Recognition of a DUF4377 protein by an antibody Fv

A threonine on a short helix lay at the centre of this site, offering both a methyl group for packing and a hydroxyl for hydrogen bonding. It belonged to a DUF4377 domain-containing protein from Bacteroidota. All structures and binding effects described here were predicted from modelled interfaces, not measured.

Target sequence: MRKYLFSALLLALVAVVSCNKDKNLVKATVVDTGDLASGGCGYLLKLEGEDKPVRPSNLPTAYMHEGFKVKVKFDRDGGGEVCSIYPKYDFIEIIQLTIIKPDLD

Starting Fv: VH: EVQLQQSGAELVKPGASVKLSCKASGYDFDFSAIHWVKQRPGQGLEWIGLIHLVLDLTYYNEKFKTRATLTVDKSSSTAYMQLSSLTSEDSAVYYCAREGEIINGSAFDVWGTGTTVTVSS VL: QIVLTQSPALMAASPGEKVTITCSVSSSLYGSSLHWYQQKSETSPKPWIYGASNLFSGVPIRFSGSGSGTSYSLTISSLEAEDAATYYCQQHYQLPTTFGGGTKLEIK

Predicted starting complex, target first:
């Protein structure tokens, strides 16, 4: 009898944790700006609601395709690099992804 | 435990094709891409391409794009690489490797056992 | 494509010595996309260091990695006989993902 109560409580905790993870995800689109060796800036993320793209330092290779819609969680630590193909920005912010999944909505 | 079991050695003639297999076990539905890597005897590692099962996408190194074909059978959790128009330059060990989790920088965290392909006349 | 140049290509050292292997990259990387693999004779490569400096589970603490931008290194603080292997760096920053030519480390 207490096993079922404990199991139900555990399932509720798992469900709550899942929901909280997803609510902090940001929708984004992958942008291919061309190879670094050719003067491009690699793969960037266009975050929903932001004009300035960001550069994920750790984008998985399976997502390296122009136009991929994703949901991400990441750390912003203020670092960035100049990207000559986007001269209107002082720098492109570098982020580190902690979660990435397809946006299938 | 995640494992990638590769098919056995192949001895083939120039001009032929070979189809190598890589059976995954211990993975979950959120698994990453499967990569294929070539290693010639006494030489380094060369990336051939990747296939991502969930995204149903393939990417190829341009060097191999016209001769390599990556496929997957989802029901058997098996990835395949077919390499056509074989020459002596294709004699190598071929590895499959899993792209790991993003928290680990998506490094190749599991490598297959390798399949030796020998092309001889 | 991004070229990785490892140095030295071949080296030998005695047990207990400090060993440093370098990986020079043709374009600046973020360190989280630079990885190291260990490969022993007749075996598959093993994941060793990810994100320039993080050890995979089971890798002895005598191993360390460092670097940023275009210059990275793998260091063994006190060499053990079982460390004889070829070490490869990899950039996984853009496609095609590329590897260094390897550093073969022999024990004297």
């Amino acid at each position: 009898m207490r096993k079922y109560l404990f199991s139900a409580l555990l399932l509720a905790l798992v469900a709550v944790v899942s929901c909280n993870k997803d609510k902090n995800l940001v929708k984004a689109t992958v942008v291919d700006t061309g190879d670094l060796a050719s003067g491009g800036c690699g793969y960037l993320l266009k975050l929903e609601g932001e004009d300035k793209p960001v550069r994920p330092s750790n984008l998985p290779t399976a997502y390296m395709h122009e136009g991929f819609k994703v949901k991400v969680k990441f750390d912003r630590d203020g670092g960035g690099e100049v990207c000559s193909i986007y001269p209107k920005y002082d720098f492109i912010e570098i982020i580190q992804l902690t979660i990435i999944k397809p946006d299938l909505d | 435990e995640v494992q990638l079991q590769q098919s056995g050695a192949e001895l083939v003639k120039p001009g032929a094709s070979v189809k190598l297999s890589c059976k995954a076990s211990g993975y979950d539905f959120d698994f990453s891409a499967i990569h294929w890597v070539k290693q010639r005897p006494g030489q380094g590692l060369e990336w051939i391409g990747l296939i991502h099962l969930v995204l149903d996408l393939t990417y190829y190194n341009e060097k191999f794009k016209t001769r390599a074909t990556l496929t997957v059978d989802k029901s058997s959790s098996t990835a395949y690489m077919q390499l056509s128009s074989l020459t002596s330059e294709d004699s190598a060990v071929y590895y499959c490797a899993r792209e790991g989790e993003i928290i680990n920088g998506s490094a190749f965290d599991v490598w297959g056992t390798g399949t030796t392909v020998t092309v001889s006349s | 494509q991004i070229v990785l140049t490892q140095s030295p290509a071949l080296m030998a050292a005695s047990p207990g010595e400090k060993v440093t292997i370098t990986c020079s990259v043709s374009s600046s990387l973020y360190g989280s996309s630079l990885h190291w693999y260990q490969q022993k004779s007749e075996t598959s490569p093993k994941p060793w260091i990810y994100g320039a400096s993080n050890l995979f589970s089971g890798v002895p603490i005598r191993f360390s990695g460092s670097g940023s931008g275009t210059s990275y290194s793998l260091t063994i603080s006190s060499l053990e006989a079982e460390d004889a292997a070829t070490y490869y760096c990899q950039q996984h920053y853009q496609l095609p993902t590329t590897f260094g030519g390897g550093t073969k480390l022999e024990i004297k």

Numbering is sequential along each chain, and binder residues are marked heavy or light. At the outset, the target's Thr61 was surrounded by heavy His35, Leu50 and Glu99 and light His92 and Leu95. Each design was made from, and compared with, the best so far, called the incumbent.

The modelled interface for heavy Ile103Lys was about as good as the incumbent's. Neither side chain made steady contact from this CDR-H3 position, which probably explained why a charge was tolerated. The starting design stayed.

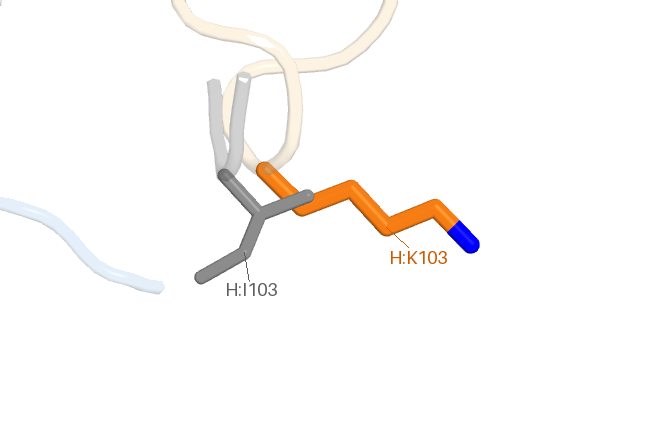
Heavy Ile103Lys, with the old side chain gray and the new one orange; target residues, blue in these views, are too distant to appear. Each close-up shows one of several predicted models, with close polar atoms joined by dashes; a bond that most other predictions lack is treated as absent in the text.

The computed verdict on heavy Leu55Gly + Ile102Thr was reduced binding. Leu55 in CDR-H2 had rested on the target's Pro102, and Ile102 in CDR-H3 on its Asn58, Pro60 and Leu97. The variant could not be placed reliably. Both mutations removed hydrophobic surface, a plausible cause, but their effects were inseparable.

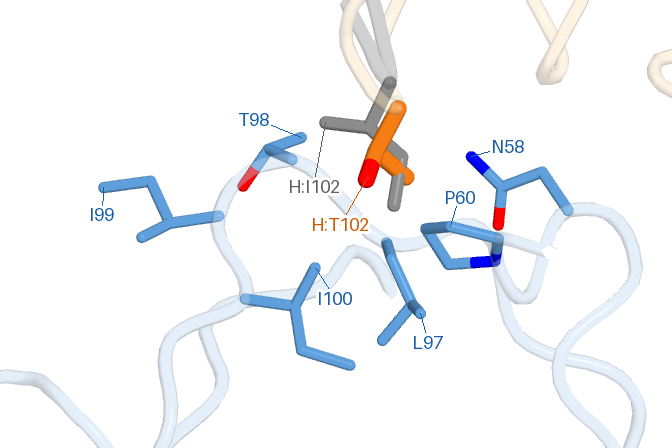
Heavy Ile102Thr, overlaid on the earlier pose, near target Asn58, Pro60 and Leu97.

Light Leu95Phe left the Fv a weaker binder in the prediction. The CDR-L3 leucine had lain against the target's Thr61 and Met64. With phenylalanine no dependable pose emerged, suggesting that a rigid ring fitted poorly beside the helix.

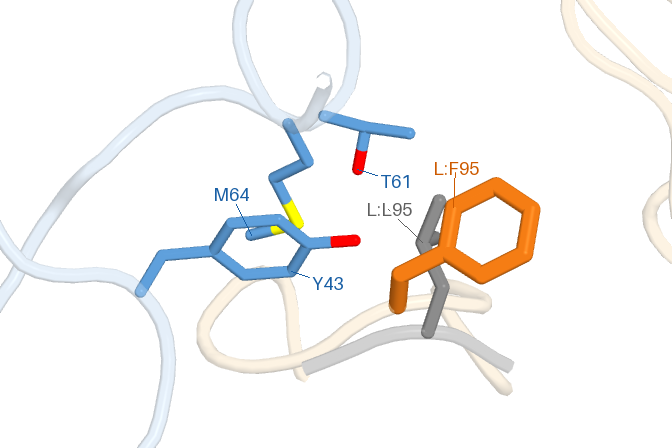
Light Leu95Phe near target Tyr43, Thr61 and Met64.

Heavy His35Gln + Glu99His was expected to lower affinity. His35 in CDR-H1 had touched the target's Thr61, while Glu99 in CDR-H3 hydrogen-bonded to its side chain and backbone. The variant's position was uncertain. Losing the carboxylate, a good acceptor, may have mattered, although either mutation could have been responsible.

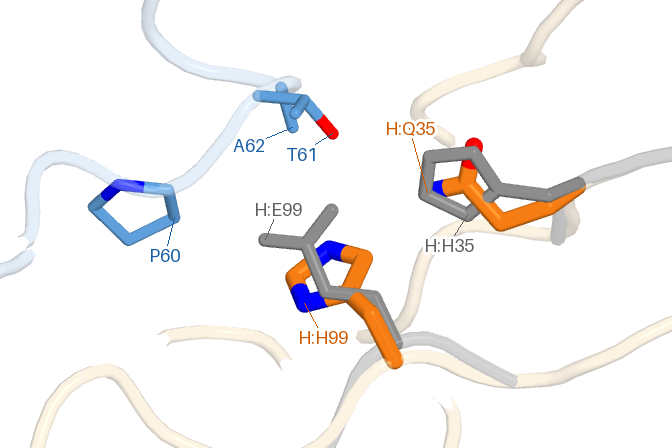
Heavy His35Gln + Glu99His, overlaid on the earlier pose, near target Pro60, Thr61 and Ala62.

Given heavy Tyr59Met + light Tyr30Phe, the model expected greatly improved binding. In CDR-H2, tyrosine had met only the target's His65, whereas methionine also reached Ala62 and Met64. In CDR-L1, phenylalanine kept the contacts with target Ser57 and Ile94 and added Arg55. The pose shifted, and heavy Glu99 exchanged its bond to the Thr61 hydroxyl for one to the Ala62 backbone. Flexible methionine may have followed the helix more closely, but the credit belonged to the pair, which was carried forward.

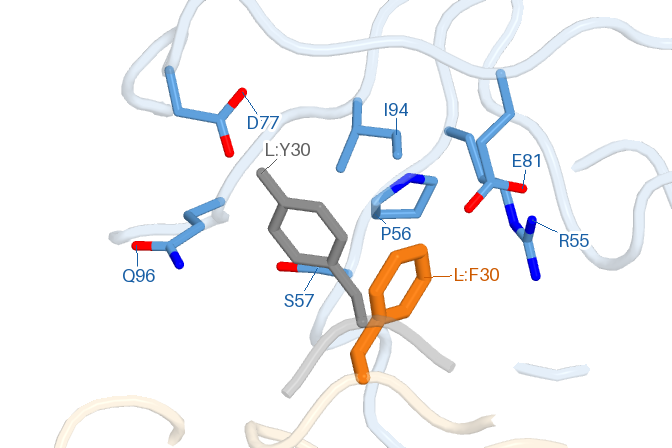
Light Tyr30Phe near target Arg55, Ser57 and Ile94.

Heavy Ala33Leu + light Leu95Ile produced a far looser predicted binder than the incumbent. Leucine in CDR-H1 pressed on the target's Ala62, which alanine had only grazed, and isoleucine added Thr61 to the Met64 contact. However, heavy His35 lost Thr61, and heavy Glu99 lost its bond to that residue's backbone. Extra bulk or altered branching may have displaced the helix from these partners.

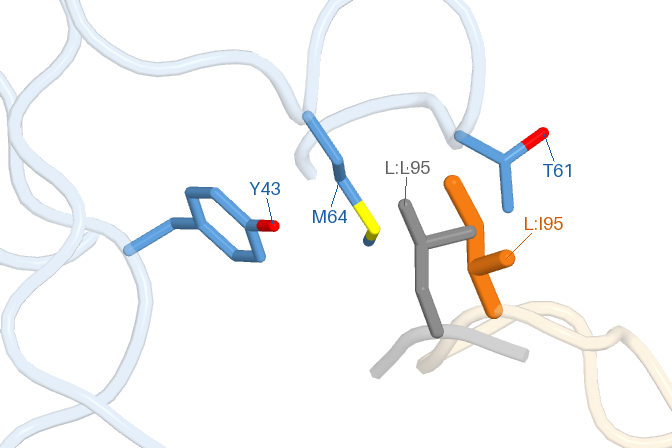
Light Leu95Ile near target Tyr43, Thr61 and Met64.

The modelled interface for light Phe30Leu was likely worse than the incumbent's. Leucine touched the same target residues, Arg55, Ser57 and Ile94. Elsewhere, heavy Glu99 traded its hold on Ala62 for a bond to the Thr61 hydroxyl. These contacts did not clearly explain the decline.

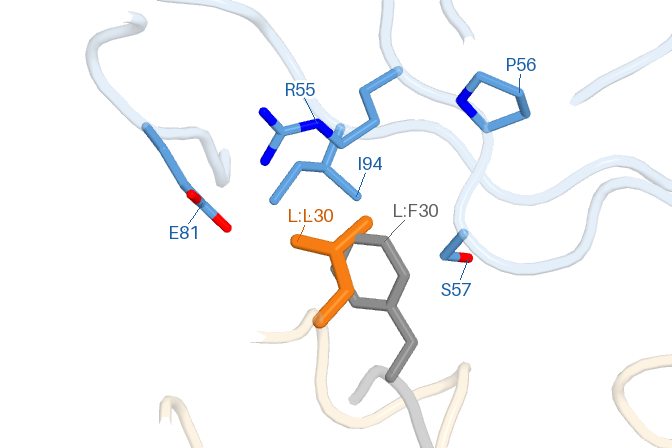
Light Phe30Leu near target Arg55, Ser57 and Ile94.

The computed verdict on heavy Ile102Leu was improved binding. Isoleucine had covered the target's Pro60, Leu97 and Thr98. Leucine extended along the strand to Ile99 and Ile100, and its backbone hydrogen-bonded to Asn58, while heavy Glu99 regained the Thr61 hydroxyl. Moving the branch one carbon outward apparently seated the loop better on this largely hydrophobic patch. This design became the incumbent.

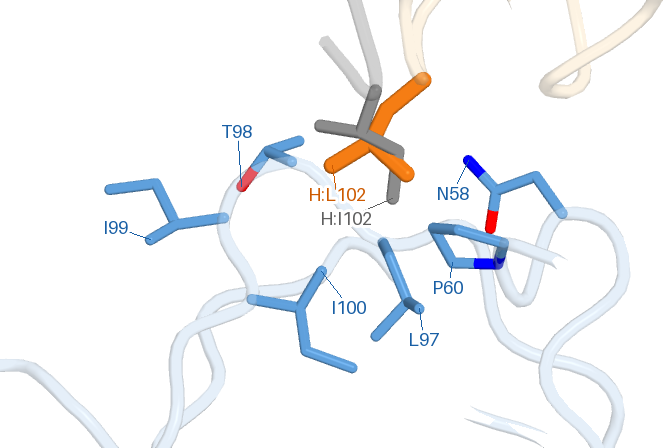
Heavy Ile102Leu near target Asn58, Pro60 and Leu97 to Ile100.

Light Gly31Phe left the Fv about as good a binder in the prediction. The CDR-L1 glycine had brushed the target's Ser57, Glu81 and Ile94, and the new ring found no lasting partner. Glycine was retained.

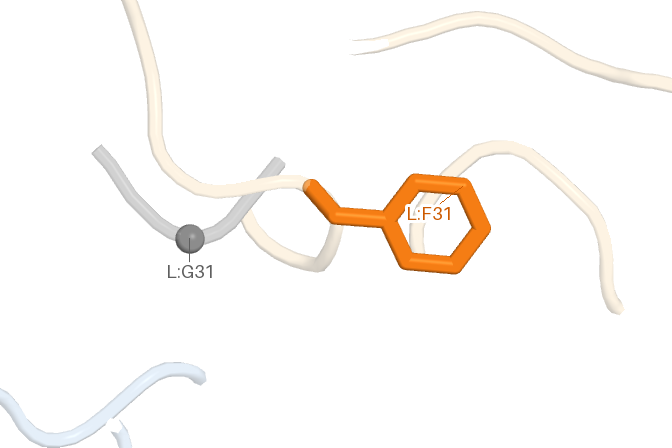
Light Gly31Phe, with the old binder overlaid on the new pose and no target residue near enough to draw.

Heavy Glu99Tyr + light Ser27Tyr was expected to lower affinity sharply. Glu99 had lain against the target's Pro60 and bonded twice to Thr61, while Ser27 in CDR-L1 touched its Leu36. No reliable pose remained. This again suggested a need for the glutamate, although crowding by either tyrosine was possible.

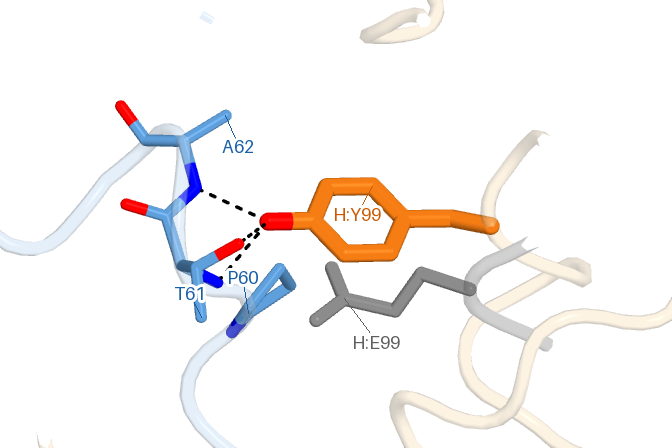
Heavy Glu99Tyr near target Pro60, Thr61 and Ala62.

Given light Phe30Val, the model expected essentially unaltered binding. In this incumbent the ring met the target's Arg55 and Glu81; valine kept both and added Ile94. An aromatic group seemed dispensable here, but phenylalanine stayed.

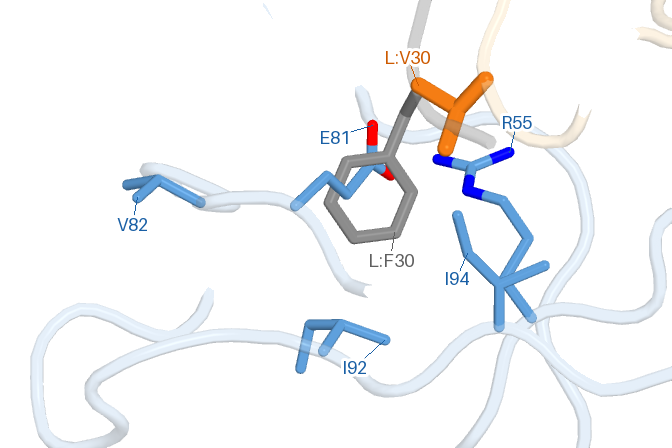
Light Phe30Val near target Arg55, Glu81 and Ile94.

Heavy Ser106Arg produced a much looser predicted binder than the incumbent. The CDR-H3 serine had hydrogen-bonded to the backbone of the target's Asn58, and with arginine the complex could not be modelled confidently. A long, charged side chain probably had no room where a small hydroxyl had fitted.

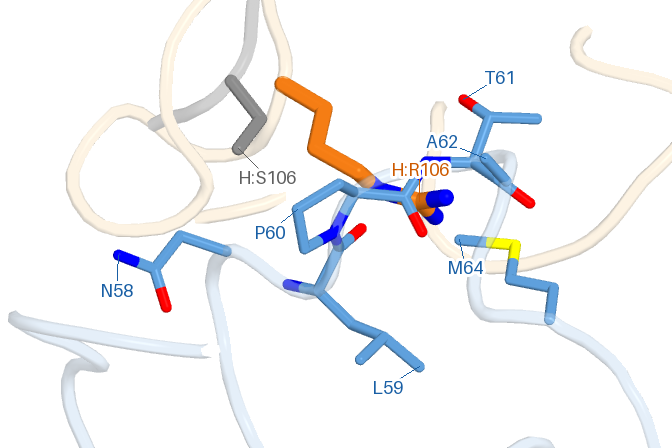
Heavy Ser106Arg, overlaid on the earlier pose, near target Asn58, Pro60 and Thr61.

The modelled interface for heavy Met59Tyr + light Gly31Ser was likely worse than the incumbent's. The restored tyrosine hydrogen-bonded to the target's His65 but gave up methionine's contact with Ala62, and the serine made no steady contact. The pose moved, separating heavy His35 from Thr61 and heavy Leu50 from Ala62. This was consistent with a preference for methionine, without isolating it.

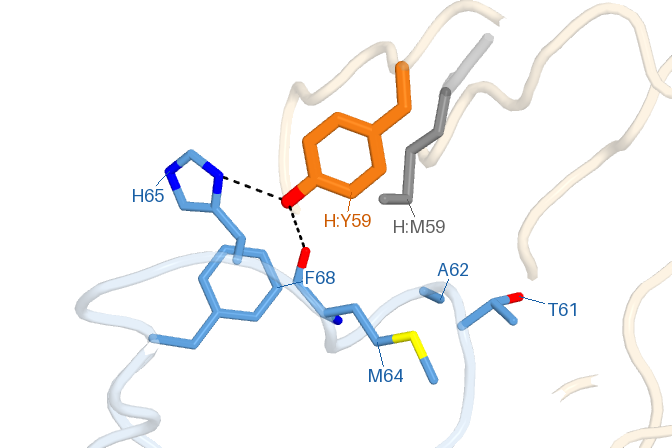
Heavy Met59Tyr near target Ala62, Met64 and His65.

The computed verdict on heavy Leu102Trp was greatly reduced binding. Tryptophan covered the same patch, target Pro60 and Leu97 to Ile100, but the backbone bond to Asn58 disappeared. As the pose shifted, heavy His35 lost Thr61, and heavy Leu50 and His52 lost Ala62. The large indole seemed to lever the heavy chain away from the helix.

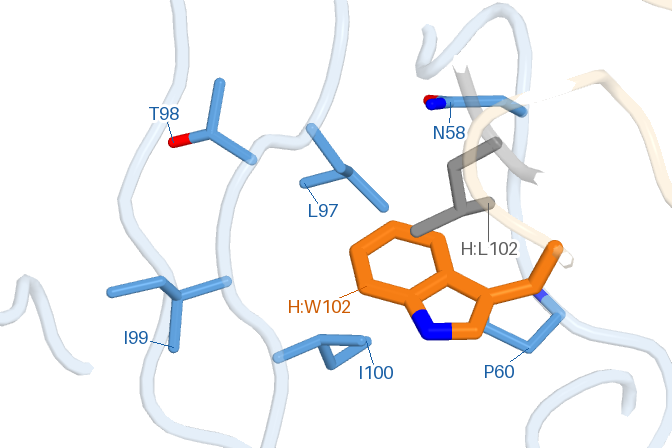
Heavy Leu102Trp near target Asn58, Pro60 and Leu97 to Ile100.

Light Phe30Pro left the Fv a roughly equal binder in the prediction. Proline kept the target's Arg55 and lost Glu81, while light Tyr93 gained a hydrogen bond to the target's Tyr43 backbone. The position again appeared tolerant, and the incumbent stood.

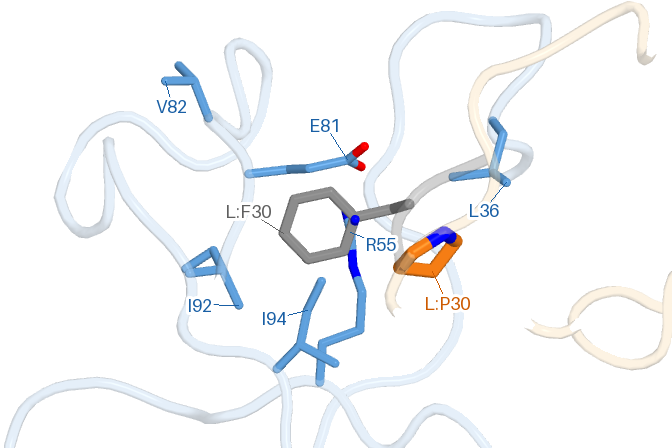
Light Phe30Pro near target Leu36, Arg55 and Glu81.

Light Tyr93Ile was expected to raise affinity. The CDR-L3 tyrosine had touched the target's Leu36, Cys41, Gly42 and Arg55, with a hydrogen bond to the Cys41 backbone. Isoleucine kept only Leu36 and Arg55, and light Phe30 now reached Leu36 too. Closer nonpolar packing around that leucine may have outweighed the lost bond. The mutation was carried forward.

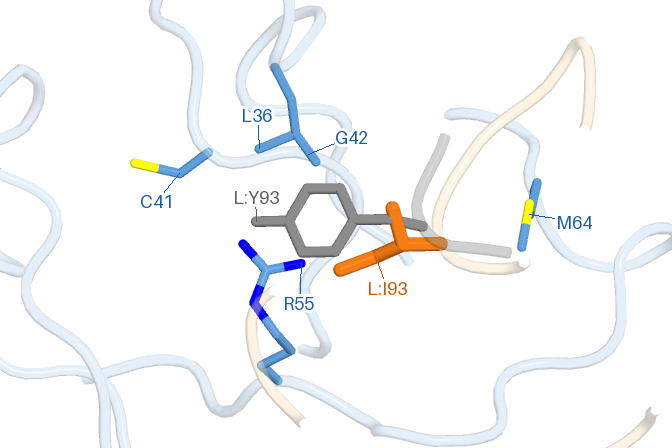
Light Tyr93Ile near target Leu36, Cys41, Gly42 and Arg55.

Given heavy His52Phe, the model expected diminished binding. The CDR-H2 histidine had rested on the target's Ala62; phenylalanine kept this contact and added Tyr63. The contacts alone did not account for the loss, though the smaller, polar ring may have fitted better.

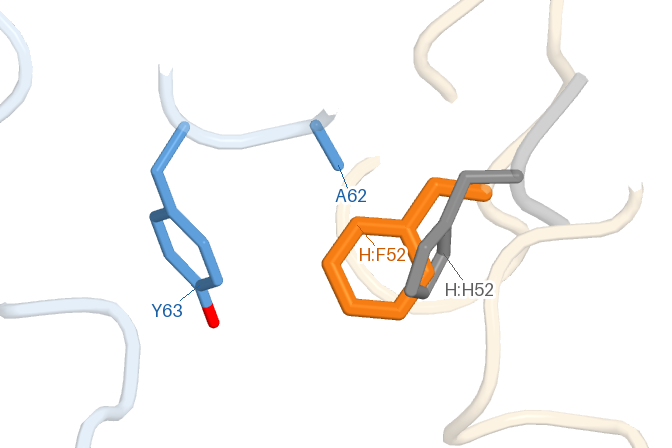
Heavy His52Phe near target Ala62 and Tyr63.

Heavy Phe31Asp produced about as tight a predicted binder as the incumbent. Neither residue at this CDR-H1 position engaged the target steadily, so the chemical change probably went unfelt. It was not adopted.

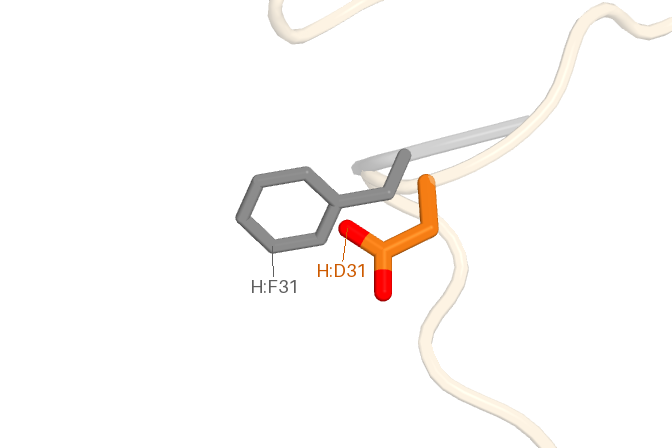
Heavy Phe31Asp, with no target residue near enough to draw.

The best design overall carried heavy Tyr59Met + Ile102Leu and light Tyr30Phe + Tyr93Ile. Its interface was modelled with confidence, and its predicted binding was far better than that of the starting Fv.

Final Fv: VH: EVQLQQSGAELVKPGASVKLSCKASGYDFDFSAIHWVKQRPGQGLEWIGLIHLVLDLTMYNEKFKTRATLTVDKSSSTAYMQLSSLTSEDSAVYYCAREGELINGSAFDVWGTGTTVTVSS VL: QIVLTQSPALMAASPGEKVTITCSVSSSLFGSSLHWYQQKSETSPKPWIYGASNLFSGVPIRFSGSGSGTSYSLTISSLEAEDAATYYCQQHIQLPTTFGGGTKLEIK

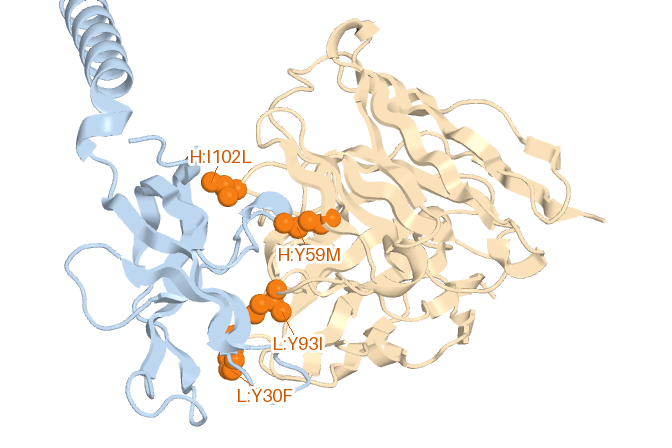
The final complex, with the target pale blue, the binder pale orange and the mutated side chains as orange spheres.

The predictions favored a close fit around the target's Thr61 and Ala62, with heavy Glu99 accepting hydrogen bonds and heavy His35, Leu50 and His52 and light His92 and Leu95 enclosing the helix. Beside it, they favored leucine at heavy 102 for the Pro60 and Leu97 to Ile100 patch, and a small hydroxyl at heavy 106 for the Asn58 backbone. The target's Leu36 and Arg55 suited a compact nonpolar residue at light 93, with light Gln94 bonding to the adjoining loop. Methionine at heavy 59 was supported only in paired mutations and kept no steady contact in the final model. Light 30 accepted phenylalanine, valine or proline, although leucine fared worse in an earlier background. Single mutations at heavy 31, heavy 103 and light 31 mattered little.

What the predictions chiefly disfavored was added bulk near the helix, as at heavy 52, 102 and 106 and light 95, along with designs that replaced heavy Glu99. Additional contacts offered little predicted benefit when the hold on Thr61 and Ala62 was disturbed.